# Substitutions in a minibinder against a haem-NO-binding protein

The target, a haem-NO-binding protein from Hyphomicrobiales: MKGIVFTEFIELMETKFGADLAEQVIMDSNLPSGGAYTSVGTYSHDEIVALVITLSQKTGIEISDLIQAFGTHLLKRFSILFPEFFSEVPVVTDFLSNVDDYIHGEVLKLYPDATLPDLDTSIKENGDIELLYKSDRMMGDLAEGLIVGAIDHFGQTHTYHREDLNQEGGAQCIRFIVTAR

The starting 65-residue minibinder: HITIPQMEREKRRFFLFYLLYYLMSGGFMPGGSPSENEIFDEFERINDDRMRMFDEMLDEMRRNQ

Computed backbone of the complex, before any changes:
């Protein structure tokens, strides 16, 4: 997970809760990085999980609410830091398709035998996009926050529906349907 | 230290789109997939080679004027 996720989380935590609480959360999370991140560096996602759990314990705010709000904030930050890739498409469903198509193409060129998560978007006749993936609940909450942020960025021309699918064999699956209005 | 705004446009696109893909996939990478570090290192190596080849082509065009 790229360090920008962690630097943005710490910055949001400082803004919302103050520097003293943010420092306590970092110290009490026992992070292998020590809370020292570079935006382009790579770190374990376990460190973001630890930060969110510790913040939830100190604030009494539910983990789901914290991670969804962070996801929405993070997408807004990406639109400010990388505006050229948001402005090149008119709507959120084009943006999501571009992300999937680009990364699927680029990674398979580098590693033809790679098995990637199927984020594959089913483009329906009306332009709806389906995102289907296997994950734990917390990463699902983060993805939901990112989707909300993307819809907000493109002027809320779309809505979404989340469906948590329990499959036999213990795999949890989450489906998002992003729908044009 | 290189900052995100100082990266080349192609490296900026790969950085953002891979991060979004990873986050929206729930951070799950199935067995047999390359690690995040391996993917970024390989992309940077190939992109730097393409940029070197492009610069050599431009220099040759200038010499032929």
């Amino acid at each position: 997970m790229k360090g920008i996720v962690f630097t943005e989380f710490i910055e949001l935590m400082e803004t919302k809760f103050g520097a003293d609480l943010a420092e306590q959360v970092i110290m009490d999370s026992n992070l292998p990085s020590g809370g020292a991140y570079t935006s382009v560096g790579t770190y374990s996602h376990d460190e973001i999980v630890a930060l969110v759990i510790t913040l939830s314990q100190k604030t009494g705010i539910e983990i789901s609410d914290l991670i969804q709000a962070f996801g929405t904030h993070l997408l807004k930050r990406f639109s400010i830091l990388f505006p050229e890739f948001f402005s090149e498409v008119p709507v959120v469903t084009d943006f999501l398709s571009n992300v999937d198509d680009y990364i699927h193409g680029e990674v398979l060129k580098l590693y033809p035998d790679a098995t990637l998560p199927d984020l594959d978007t089913s483009i329906k006749e009306n332009g709806d996009i389906e995102l289907l993936y296997k994950s734990d609940r917390m990463m699902g909450d983060l993805a939901e926050g990112l989707i909300v942020g993307a819809i907000d960025h493109f002027g809320q021309t779309h809505t979404y529906h989340r469906e948590d699918l329990n499959q036999e064999g213990g795999a949890q699956c989450i489906r998002f349907i992003v729908t044009a209005r | 230290h290189i900052t995100i705004p100082q990266m080349e446009r192609e490296k900026r696109r790969f950085f953002l789109f891979y991060l979004l893909y990873y986050l929206m996939s729930g951070g799950f990478m199935p067995g047999g997939s390359p690690s995040e570090n391996e993917i970024f290192d390989e992309f940077e190596r190939i992109n730097d080679d393409r940029m070197r080849m492009f610069d050599e082509m431009l220099d040759e065009m200038r010499r032929n004027q």

The binder's first helix lay against a largely hydrophobic site that included target Phe78, Phe82, Phe85, Val99 and Ile103, with Glu84 and Glu88 alongside. A loop led to a second helix, which reached target Met1, Thr42, Leu110 and Tyr111.

All complexes described here were modelled, and their binding outcomes are predictions rather than measurements. Each variant was built on the best design so far, the incumbent, and compared with it.

## Y22H

Binder Tyr22, in the first helix, rested against target Met1. With histidine in its place, predicted affinity decreased. His22 found no stable partner, suggesting that the smaller, more polar ring covered the methionine less well.

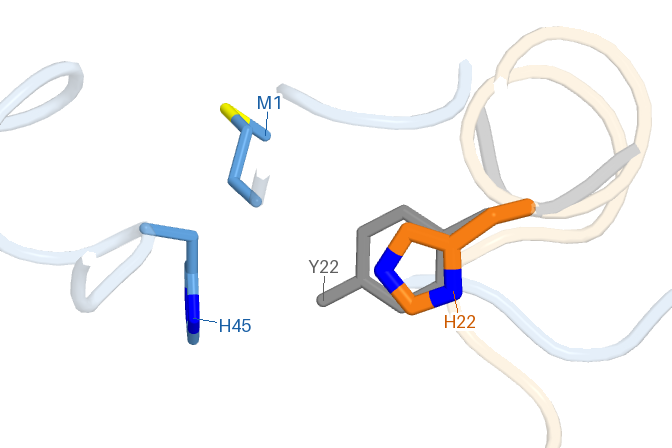
Y22H beside target Met1 and His45, with the old side chain gray, the new one orange and target residues blue. Throughout, dashed lines are the polar contacts of just the one model drawn; a bond that most other predictions lack is treated as absent in the text.

## R9G

Arg9, in the same binder helix, lay on target Phe85 and formed a salt bridge with Glu88. Substitution by glycine appeared detrimental to predicted binding. Both interactions vanished with the side chain, which probably explained the decline, although glycine also tends to destabilize helices.

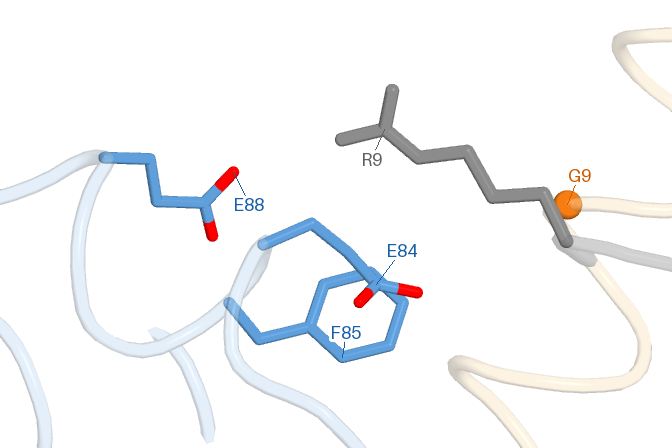
R9G with target Glu84, Phe85 and Glu88.

## P34E

Binder Pro34, near the start of the second helix, touched target Tyr111. Swapping in glutamate left a weaker binder in the model. Glu34 made no lasting contact and the pose shifted. A flexible, charged side chain may have been a poor replacement for a rigid ring against tyrosine.

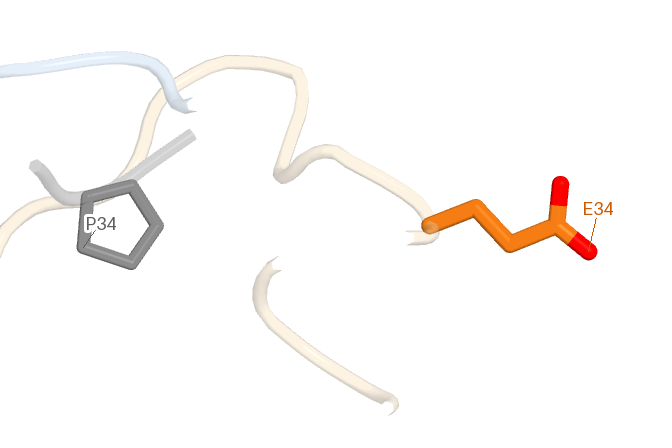
P34E, with the old binder laid onto the new pose and no target residue close enough to draw.

## F17Y

Binder Phe17 sat among target Phe85, Asn98, Val99, Tyr102 and Ile103. Tyrosine here seemed to hurt computed binding. It kept the same neighbours, but the pose moved and binder Phe14 lost target Ile103 and Glu106. The added hydroxyl was perhaps awkward to bury in this mostly nonpolar pocket.

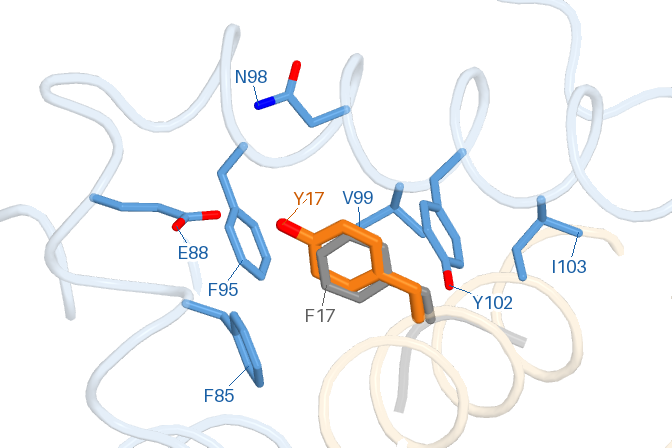
F17Y among target Phe85, Glu88, Phe95, Asn98, Val99, Tyr102 and Ile103.

## R9E

This substitution reversed the charge of binder Arg9, the partner of target Phe85 and Glu88. Predicted affinity fell sharply, and no reliable pose emerged. Together with R9G, this suggested that removing the positive charge was costly and placing an acid near Glu88 costlier still.

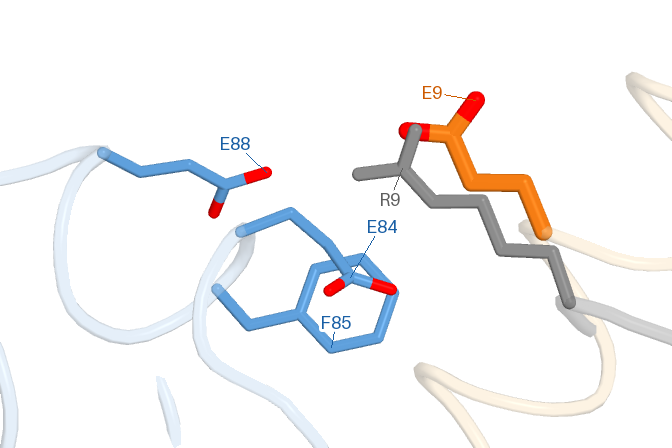
R9E with target Glu84, Phe85 and Glu88.

## M7L

Binder Met7, early in the first helix, only grazed target Val40. Leucine appeared highly beneficial to predicted binding, and this variant became the incumbent. Leu7 itself had no persistent target contact. Elsewhere, binder Leu23 gained target Phe78 and Leu142, and binder Glu36 hydrogen-bonded to target Ser135, while binder Phe14 and Met24 lost some packing. The benefit was presumably indirect, perhaps arising from how the binder's helices settled.

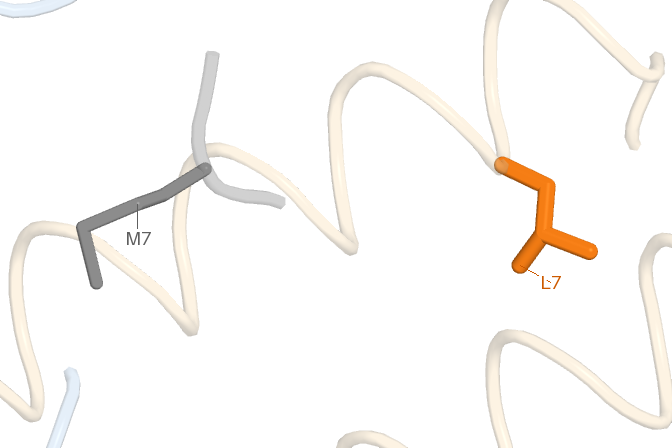
M7L, with the old binder laid onto the new pose and no target residue within drawing range.

## E10V

Binder Glu10, in the first helix, brushed target Tyr102. Introducing valine made the binder a much weaker one by prediction. Val10 touched Tyr102 just as lightly, but the pose shifted and the contacts recently gained by binder Leu23 and Glu36 disappeared. Valine's low helix propensity may have contributed.

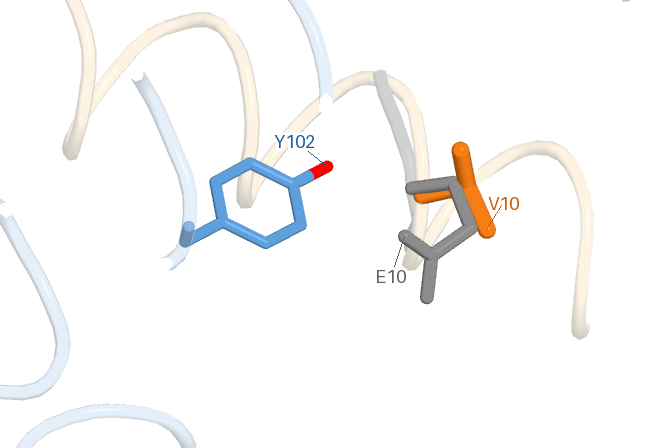
E10V beside target Tyr102.

## L23W

Binder Leu23, late in the first helix, nestled against target Val5, Phe78 and Leu142. Tryptophan seemed to matter little for modelled binding, and leucine was retained. Trp23 kept those partners and added target Leu74, while binder Phe15 lost target Lys2 and Ile4. The pocket apparently accepted more bulk, with gains and losses cancelling.

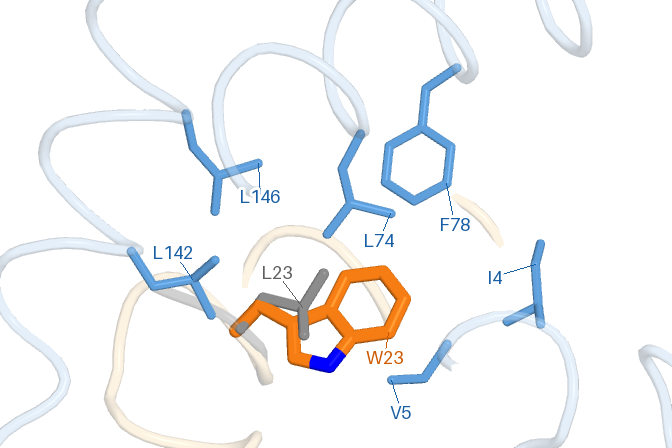
L23W among target Ile4, Val5, Leu74, Phe78, Leu142 and Leu146.

## E36L

In the incumbent, second-helix Glu36 hydrogen-bonded to target Ser135 and the backbone of Asp136, despite the aspartate's like charge. Expected affinity dropped steeply with leucine. Leu36 held no regular contact, the pose changed, and binder Leu23 lost target Phe78 and Leu142. The hydrogen bonds, which a leucine side chain cannot make, had probably helped hold the binder in place.

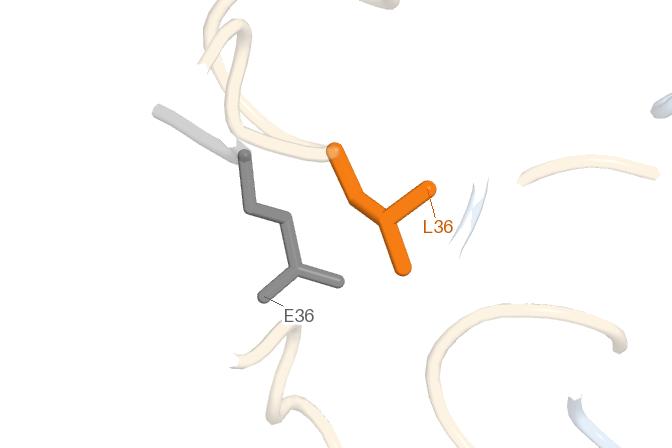
E36L, with the old binder laid onto the new pose and no target residue near enough to show.

## S25N

Binder Ser25, at the end of the first helix, lay against target Pro117. Asparagine appeared strongly detrimental to computed binding. Asn25 touched target Leu119 instead, while binder Leu23 lost target Phe78 and binder Glu36 lost target Ser135. The larger amide may have fitted poorly where a small side chain had sufficed.

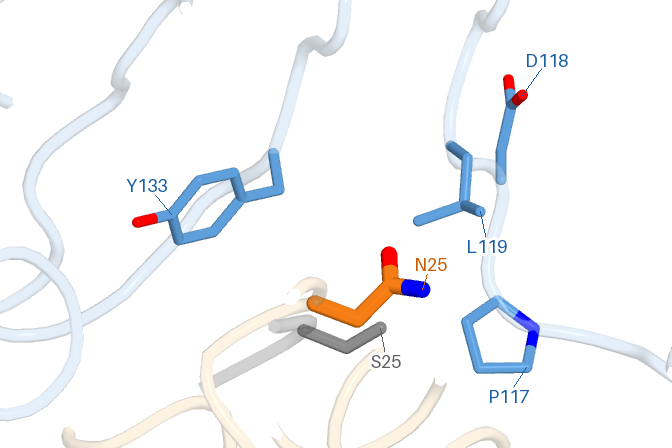
S25N with target Pro117, Asp118, Leu119 and Tyr133.

## D59E

Binder Asp59, far along the second helix, had no consistent contact with the target. Exchanging it for glutamate gave a stronger predicted binder, which became the incumbent and retained M7L. Glu59 likewise stayed off the interface. Binder Leu19, Met29 and Ile46 gained target Ile4, Val52 and Val107, respectively, although binder Met24 and Asp48 lost contacts. Glutamate favors helices more than aspartate does, a possible indirect explanation.

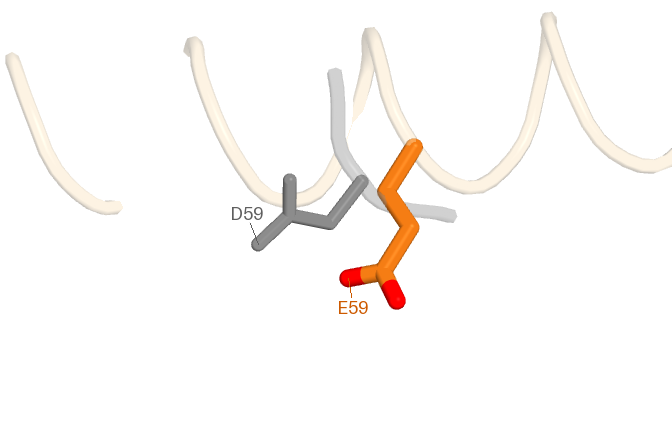
D59E, with no target residue close enough to draw.

## G32D

Gly32, in the binder's loop, lightly touched target Asp136. Aspartate here seemed to hurt predicted binding severely. Asp32 had no settled partner, and binder Tyr21 and Tyr22 lost hydrogen bonds to the target's Leu119 backbone and His45, respectively. Repulsion from Asp136 or reduced loop flexibility could have been responsible.

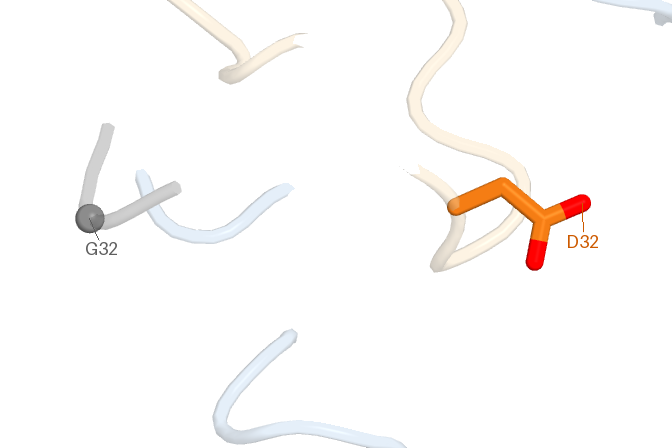
G32D, with the old binder laid onto the new pose and no target residue within drawing range.

## L23P

Proline replaced binder Leu23, which contacted target Val5, Phe78 and Leu142. Modelled affinity decreased greatly. Pro23 kept Leu142, reached Leu146 and made a backbone hydrogen bond to Tyr133, but gave up Val5 and Phe78. Neighbouring binder Tyr22 lost target Met1 and His45. Unlike tryptophan, proline probably both underfilled the pocket and distorted the helix.

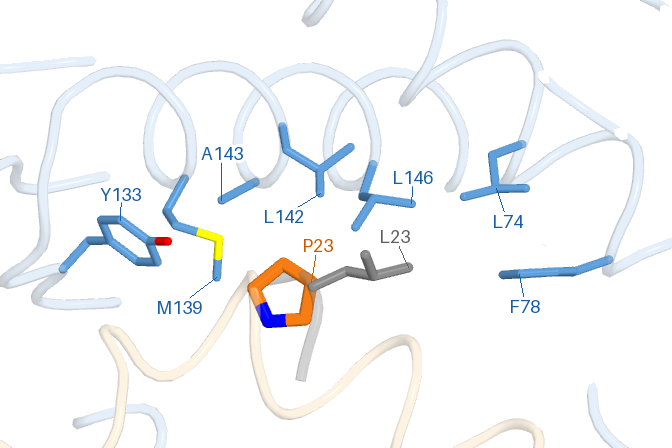
L23P among target Leu74, Phe78, Tyr133, Met139, Leu142, Ala143 and Leu146.

## I46L

Binder Ile46, in the second helix, leaned on target Val107 and Tyr111. Its isomer leucine appeared unfavorable for predicted binding. Leu46 kept only Tyr111, and new contacts between binder Asn47 and target Lys2 evidently did not compensate. Branching closer to the backbone may have let isoleucine fit Val107 better.

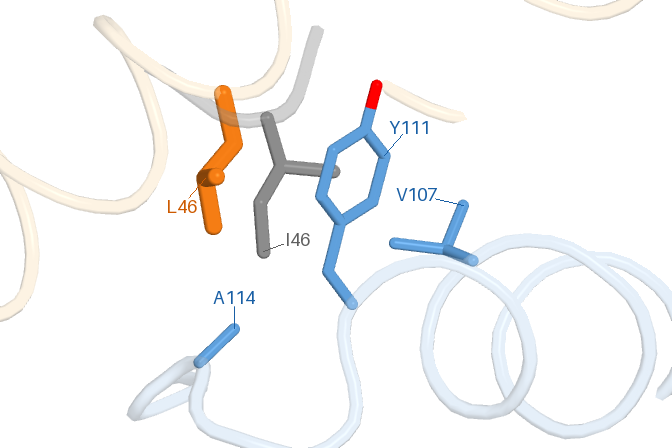
I46L with target Val107, Tyr111 and Ala114.

## R13K

Binder Arg13, in the first helix, lay against target Phe85 and Tyr102 and paired with Glu88. Swapping in lysine left a roughly equal binder in the model, so the incumbent stood. Lys13 preserved the aromatic packing but not the salt bridge, suggesting that this ion pair was dispensable while a long cationic side chain remained.

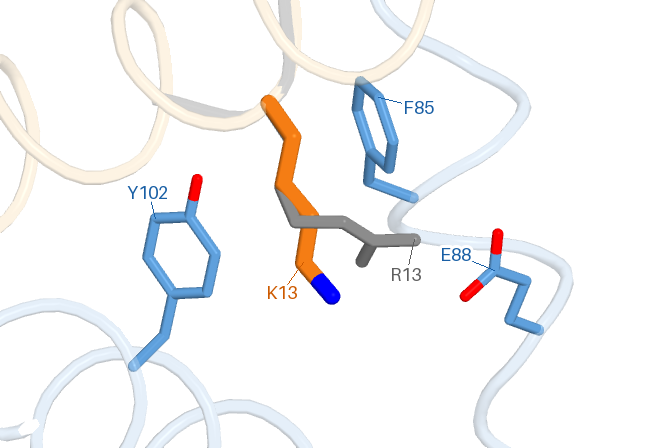
R13K with target Phe85, Glu88 and Tyr102.

## The resulting design

The best design carried M7L and D59E: HITIPQLEREKRRFFLFYLLYYLMSGGFMPGGSPSENEIFDEFERINDDRMRMFDEMLEEMRRNQ

It was predicted to bind far better than the starting design, with a confidently modelled interface, although neither substituted residue steadily touched the target.

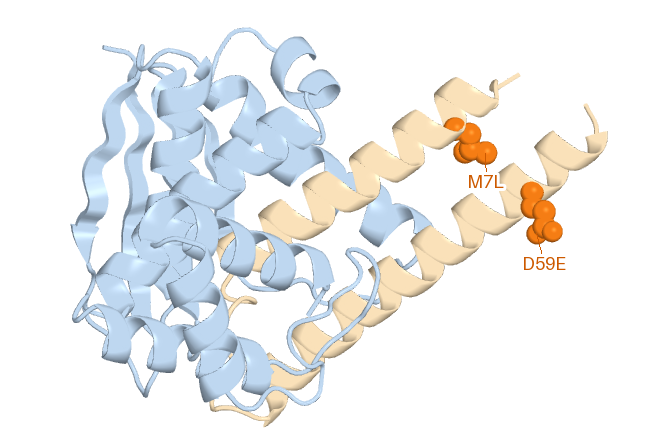
The final complex, with the target pale blue, the binder pale orange and side chains differing from the start as orange spheres.

## What the predictions favored

The predictions favored a nonpolar core on the binder's first helix: phenylalanine at 17 against target Phe85, Val99 and Ile103, and leucine or tryptophan at 23 against target Val5, Phe78 and Leu142. Binder Phe15, Leu16, Leu19, Leu20 and loop residues Phe28 and Met29 extended this packing but were not varied. Beside target Phe85 and Glu88, the models preferred arginine at binder position 9 and accepted arginine or lysine at 13.

Around this core, they favored binder Tyr22 at target Met1 and His45, a small Ser25 at Pro117, a hydrogen-bonding Glu36 at Ser135, and Ile46 at Val107 and Tyr111. Leu7 and Glu59 seemed to help indirectly. The changes to avoid were acids at binder positions 9, 32 or 34, glycine at 9, valine at 10, a hydroxyl on Phe17, proline at 23, extra bulk at 25, and leucine at 36 or 46.